The target is a DUF6932 family protein from Burkholderiaceae.

Target sequence: MVLPPYVGPTPTDPGSMSPFPASFSEYALAFGYSEPRISILRGLHTYRSELRAQGFAGFQWFDGSFSEQVELSRGRPPGDIDVVTFCYRPSHLLDNGAFRAWAVANQSLLHPKELKSRLKCEAFFIDMHKPPHILVNDVRYWTGLFSHQRNTSLWKGMVQVPLQSDDDDAVALLG

Starting binder sequence: MIEEFEKKSKEEQKKILLEILDKLYDIKRAKMKEIKKLMKEKGRNNPELIEMRQNVQDDLRIIFFSKIEVRFMLQ

Folding the sequences together gives this model.
Amino acid sequence: MVLPPYVGPTPTDPGSMSPFPASFSEYALAFGYSEPRISILRGLHTYRSELRAQGFAGFQWFDGSFSEQVELSRGRPPGDIDVVTFCYRPSHLLDNGAFRAWAVANQSLLHPKELKSRLKCEAFFIDMHKPPHILVNDVRYWTGLFSHQRNTSLWKGMVQVPLQSDDDDAVALLG
Amino acid sequence: MIEEFEKKSKEEQKKILLEILDKLYDIKRAKMKEIKKLMKEKGRNNPELIEMRQNVQDDLRIIFFSKIEVRFMLQ
């Protein structure tokens, strides 16, 4: 089972389209129904906390096999979660030189394969302060990639969660 | 009571249903907190508490998808 790409009678109503907003607790408690999933959600909680500790605000889109019932369709649990984080820079990183220096020093927060290995999050960072036309291309790319099932190209929905949410309360209730 | 609900506008119906689902979410979240407390007291491997937790987990998942349906289906 996958999230629908939209609900209601027509795909043209923007208010009926994915991404669907949720709090971290709503998402985590809905999808944290097995020990492998709980482990991934703990890694996601850590990643979100590390981004907030750097002063970032923003929101995330979640997708991949984690947002599907792959236990039923594939006979195995998800191994990770696919995450795109749209980050607003803190004031001390508004200068592009400062941001570039920060990025060089903090590759452990930006490299998807390293984050996947360490935290079970294949996580992609989107800087909301990049030029608007580049940001539009990123949004187009990730919307396209996250709105389809990998093997079927069928449309699916995704969830949006604020980076600032009820994370600690949610994690206390997992597993 | 169903006839009174059916006479309301779509926006009023949506608001009522979402309020009910939010209250149900709060009830189930509080139940999960109680189960977690019992697991600390009686052991996290207690099979009855594991089953209770799973049932509440299933309810929370259903509420999540129901809110999506209500938020957008009644427009």

All structures and outcomes here are computed predictions, and none has been checked by experiment.

Q: What does E11K, in the binder's second helix, do to the starting design?

A: The swap is predicted to be neutral. Neither glutamate nor lysine makes lasting contact with the target, so the reversed charge probably has nothing to act on. The starting design remains the current lead.

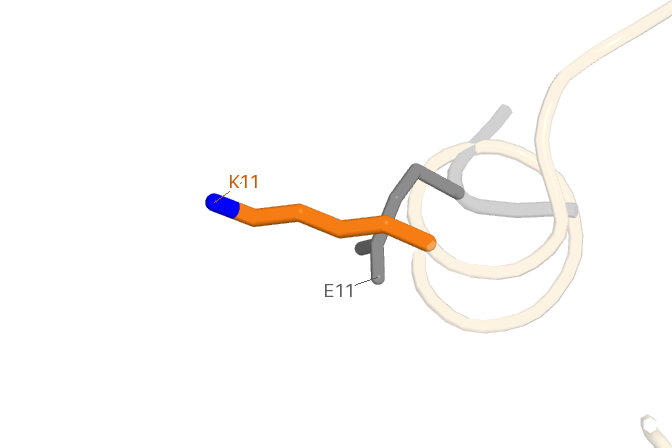
E11K, with no target residue near enough to draw; close-ups show old side chains in gray, new ones in orange and target residues in blue. Here and below, any dashes link polar atoms that lie close in one sampled model; the description keeps to bonds found in a majority of the models.

Q: How does F72A, near the end of the binder's third helix, compare?

A: Predicted binding is essentially unchanged. Phenylalanine lies against target V7, G15, S16 and F20, while alanine reaches only V7. The ring's extra contacts apparently add little, and the current lead keeps F72.

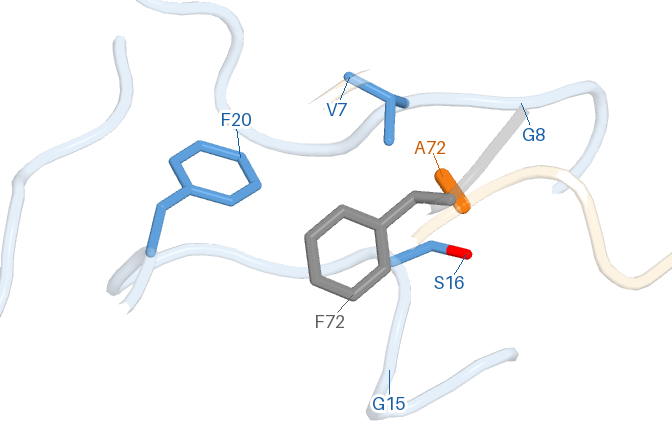
F72A with target V7, G8, G15, S16 and F20.

Q: What follows from L60F, in the middle of the third helix?

A: This design is predicted to bind better. Both side chains rest on target L29, and the larger, flat ring may cover that nonpolar surface more fully. Binder Y25 and R29 also settle against L29, although binder R29 and R53 give up some polar contacts. L60F is carried forward in the current lead.

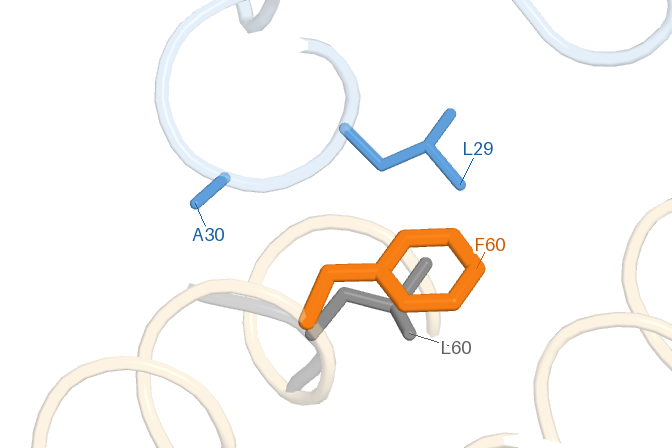
L60F with target L29 and A30.

Q: What happens with D22E and K36N in the second helix, plus F64W and I68L in the third?

A: The result is a large predicted loss, with no reliable placement on the target. In the current lead, binder D22 sits near the like-charged target E26, K36 grips target L173 and the L174 backbone, and I68 touches target F20. Binder F64 nestles among target E26, Y27, A30, F31 and V159. Tryptophan may be too bulky there, but no single swap can be blamed, and none is kept.

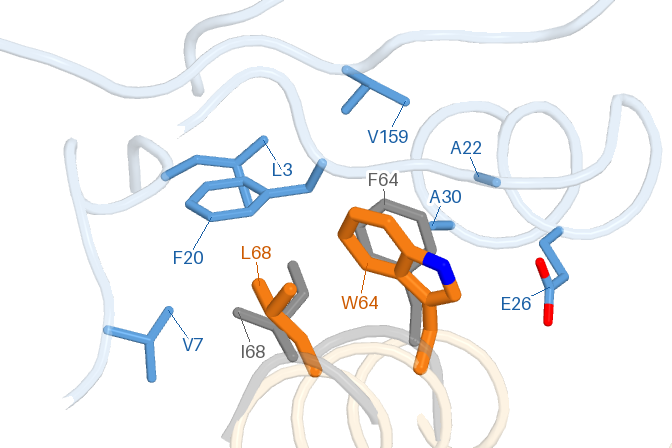
F64W and I68L with target L3, V7, F20, A22, E26, A30 and V159.

Q: How does a design fare with F64E, K67A and I68L in the third helix and Q75F at the binder's tip?

A: It is predicted to bind far worse, and its position on the target is uncertain. F64E puts a negative charge where a ring met largely nonpolar surface, while K67A removes the salt bridge to target E26. Binder I68 touched target F20, and Q75 only grazed target D13. The first two swaps are plausible causes, though neither is isolated. The current lead stands.

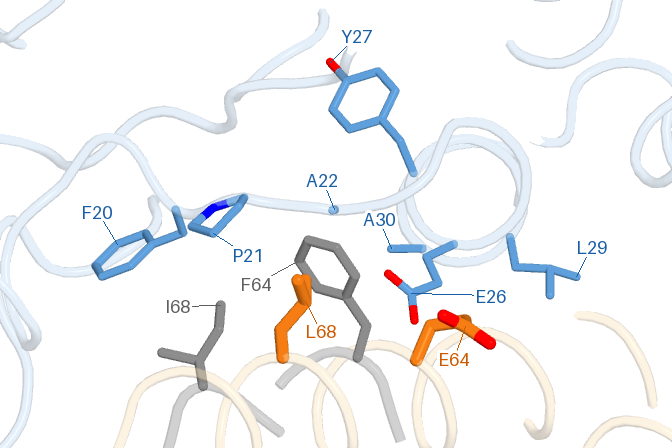
F64E and I68L with target F20, P21, A22, E26, Y27, L29 and A30.

Q: What does F72R do near the end of the third helix?

A: It is predicted to be harmless. Like alanine, arginine keeps contact with target V7 and lets go of G15, S16 and F20. This position seems to tolerate even a charge, but the swap is not adopted.

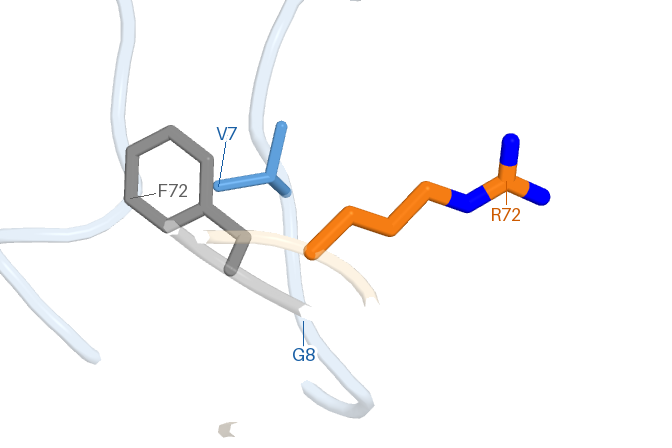
F72R with target V7 and G8, the old binder overlaid on the new pose.

Q: What is the effect of Q57V, in the third helix?

A: There is neither a predicted gain nor a loss. Glutamine hydrogen-bonds to the backbone of target L29 and leans on target Y33. Valine keeps only the Y33 contact, suggesting that the hydrogen bond is dispensable. The current lead is unchanged.

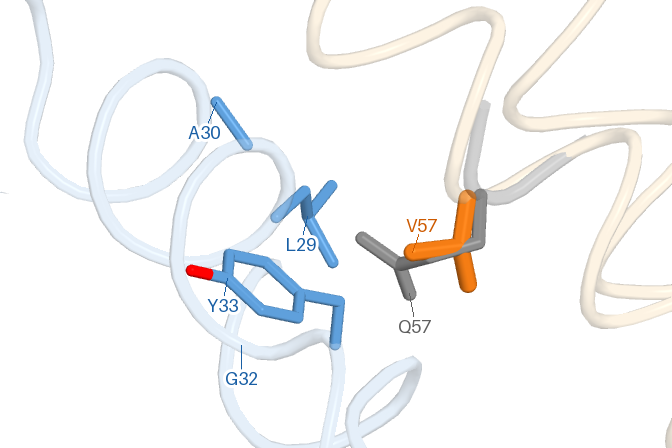
Q57V with target L29, A30, G32 and Y33.

Q: How does R71Y, late in the third helix, turn out?

A: The design is predicted to bind about as well as the current lead. Arginine only brushes target P21, whereas tyrosine rests against it, a common pairing of rings. Meanwhile binder F72 slips off target G15 and S16. The new contact brings no apparent net benefit, and R71 stays.

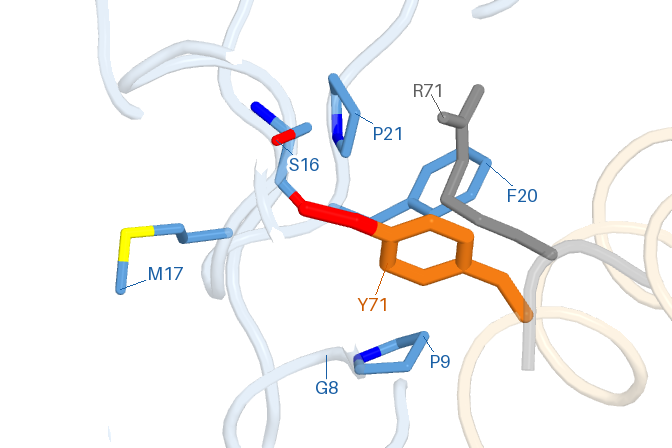
R71Y with target G8, P9, S16, M17, F20 and P21.

Q: What comes of D22N and R29N in the second helix, together with Q57Y and R61W in the third?

A: The set is predicted to be strongly deleterious, leaving no dependable model of the complex. D22N removes a charge near the like-charged target E26, but R29N takes away the arginine that paired with target D169 and touched L29 and L173. Binder Q57 and R61 both lay against target Y33, where two large rings might crowd each other. The causes cannot be separated, and all four swaps are dropped.

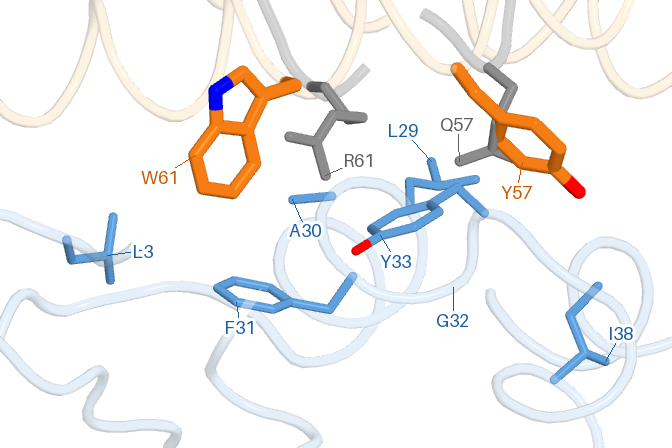
R61W and Q57Y with target L3, L29, A30, F31, G32, Y33 and I38.

Q: And F72L, near the end of the third helix?

A: This swap is predicted to be neutral. Of the ring's partners, leucine retains just target V7. Since small, charged and aliphatic replacements all behave alike, binder position 72 appears undemanding. The current lead stands.

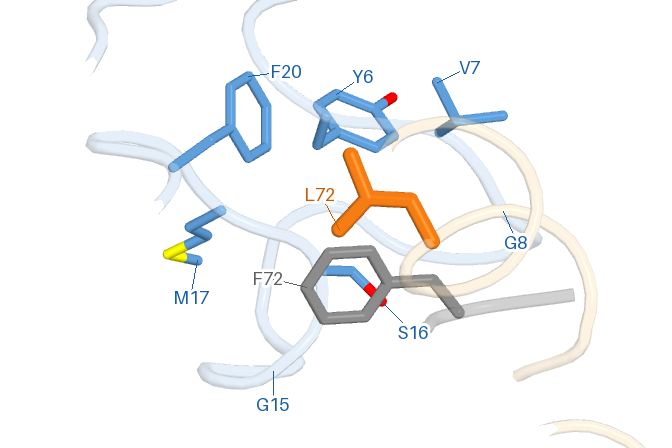
F72L with target Y6, V7, G8, G15, S16, M17 and F20.

Q: What does Q57I do in the third helix?

A: It is predicted to weaken binding. Isoleucine keeps the contact with target Y33 and loses the bond to the target L29 backbone, but so did the harmless valine. Here, however, binder R29 also leaves target L29, and binder K36 loses its bond to the target L174 backbone. Isoleucine's extra bulk may shift the helices slightly. The swap is not kept.

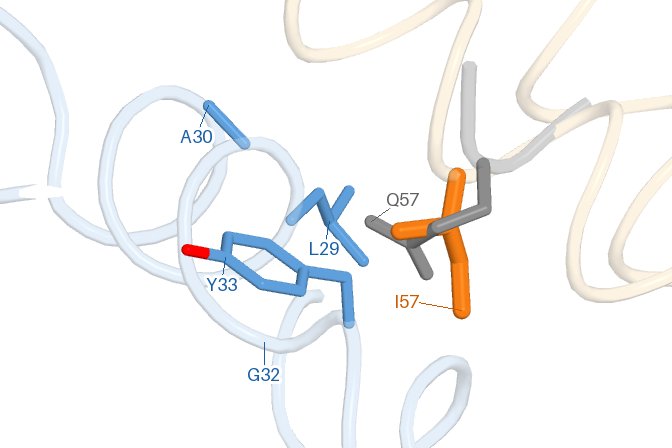
Q57I with target L29, A30, G32 and Y33.

Q: How does Y25P, in the second helix, affect the design?

A: It is predicted to be very harmful. Binder Y25 hydrogen-bonds to target S25 and the backbone of S25 and E26, and lies across E26 and L29. Proline holds none of these contacts, and binder R29 and Q57 also lose their hold on target L29. Beyond removing the ring, proline probably distorts the helix. The current lead keeps Y25.

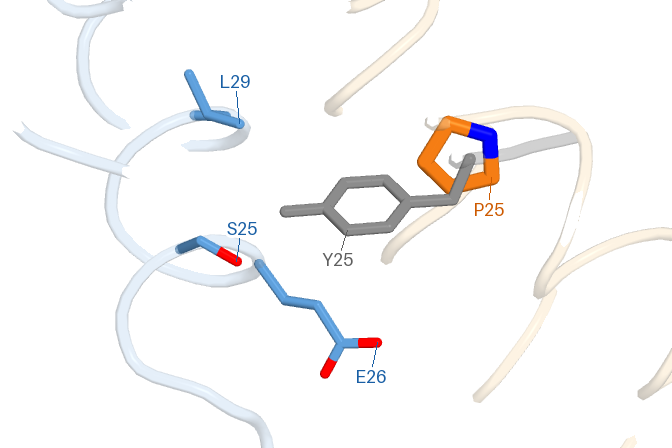
Y25P with target S25, E26 and L29.

Q: What follows from M32K, in the second helix?

A: The swap brings a predicted gain. Methionine simply rests on target L173. Lysine preserves that contact and adds hydrogen bonds to the backbone of target L173 and G175. Its long carbon chain and charged tip likely suit this end of the target, where a leucine lies beside available backbone oxygens. M32K joins L60F in the current lead.

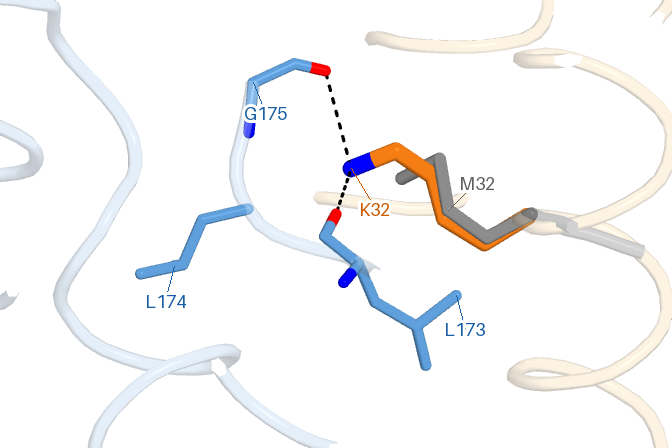
M32K with target L173, L174 and G175.

Q: What happens with K36V in the second helix, plus R61N, F65Y and K67R in the third?

A: Together they are predicted to weaken binding greatly. Binder V36 touches target G175 but cannot make lysine's bonds to the A172 and L174 backbone. Binder N61 trades contact with target A30 and Y33 for a bond to the A30 backbone. Binder Y65 still meets target M1 and L3, and R67 still pairs with target E26.

Elsewhere, binder Y25 loses its backbone hydrogen bonds, and new salt bridges from binder R44 and R53 to target E35 evidently fail to compensate. No swap can be singled out, and the current lead stands.

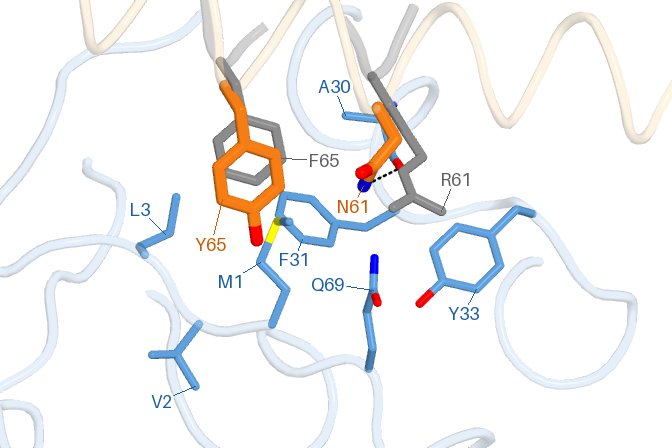
F65Y and R61N with target M1, V2, L3, A30, F31, Y33 and Q69.

Q: How does Y25V, in the second helix, compare with the current lead?

A: It is predicted to bind worse. Valine keeps none of tyrosine's contacts with target S25, E26 and L29, and binder R61 comes away from target A30 and Y33. Valine disrupts helices less than proline, so the loss with both suggests that tyrosine's reach and hydroxyl matter in themselves. Y25 stays.

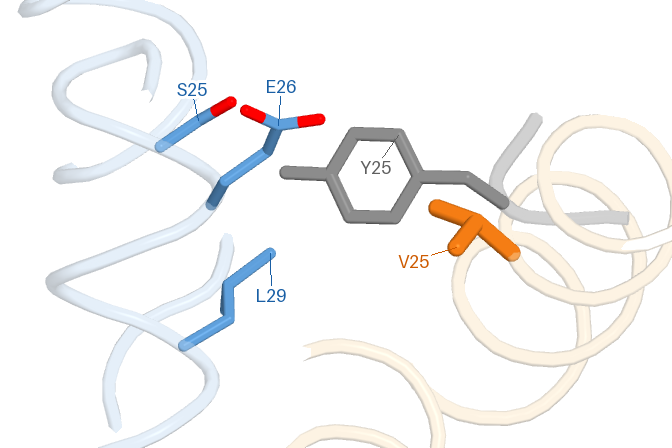
Y25V with target S25, E26 and L29.

Q: What is the effect of N55D, in the third helix?

A: Predicted binding holds level. Neither side chain engages the target steadily, so the added charge probably goes unfelt. The swap is not carried forward.

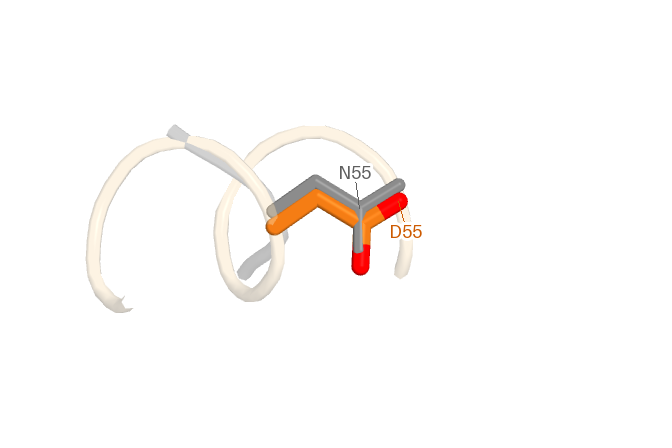
N55D, with no target residue near enough to draw.

Q: What comes of K14L and K36N in the second helix, together with Q57A and M73Q in the third?

A: This combination is predicted to strengthen binding. Binder positions 14 and 73 have no lasting target contact before or after. Binder N36 bonds to the target L173 backbone and touches G175, replacing lysine's bonds to A172 and L174. Binder A57 keeps the contact with target Y33 but drops the bond to L29.

Elsewhere, binder K32 gains a bond to the target L174 backbone, R44 forms a salt bridge with target E35, and D22 no longer sits close to target E26. Shorter side chains at 36 and 57 may let the binder settle differently, but no swap earns individual credit. All four enter the current lead.

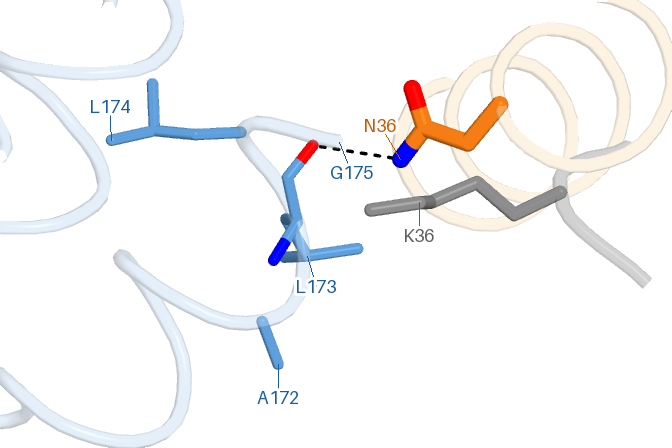
K36N with target A172, L173, L174 and G175.

Q: What does K23E do in the second helix?

A: It is predicted to be neutral. Neither residue holds a contact with the target, which likely explains why reversing the charge matters so little. The current lead keeps K23.

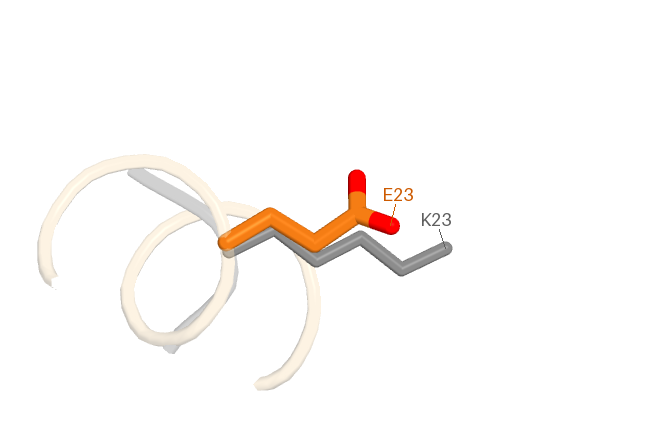
K23E, with no target residue near enough to draw.

The best design overall carries K14L, M32K, K36N, Q57A, L60F and M73Q. It is predicted to bind far better than the starting design, and its interface is modelled with confidence.

Final binder sequence: MIEEFEKKSKEEQLKILLEILDKLYDIKRAKKKEINKLMKEKGRNNPELIEMRQNVADDFRIIFFSKIEVRFQLQ

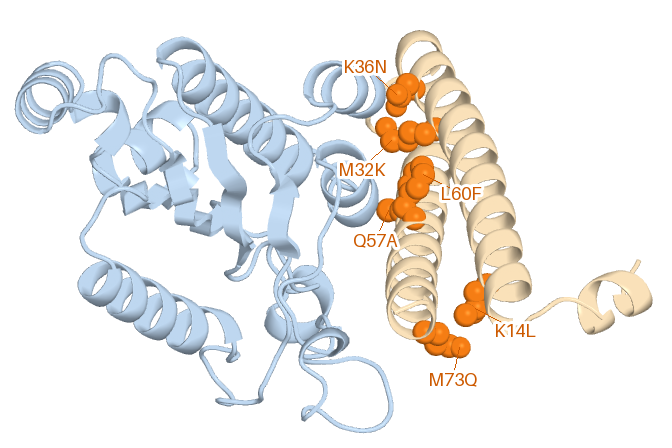
The final complex, with the target in pale blue, the binder in pale orange and side chains that differ from the start as orange spheres.

Q: What does this target want from a binder?

A: The predictions favor aromatic side chains along target S25 to A30: tyrosine at binder 25, for hydrogen bonding and surface contact, and phenylalanine at 60, over target L29. At the target's tail, L173 to G175, they favor hydrogen-bond donors, with lysine at binder 32 and, less certainly, asparagine at 36. Alanine or valine at binder 57 appears sufficient against target Y33.

The best model also places nonpolar binder F64, F65 and I68 against target A22, V159, M1, L3, V7 and F20. Binder R29 rests on target L173, and R61 on target A30 and F31. Positive side chains meet the target's glutamates, with binder K67 at E26, and R44 and R53 at E35. These residues are worth preserving, though none is varied alone.

The predictions argue against proline or valine at binder 25 and isoleucine at 57, and suggest caution with combined swaps involving 61 or 64. Binder positions 11, 23, 55, 71 and 72 tolerate the swaps tried but show no predicted gain.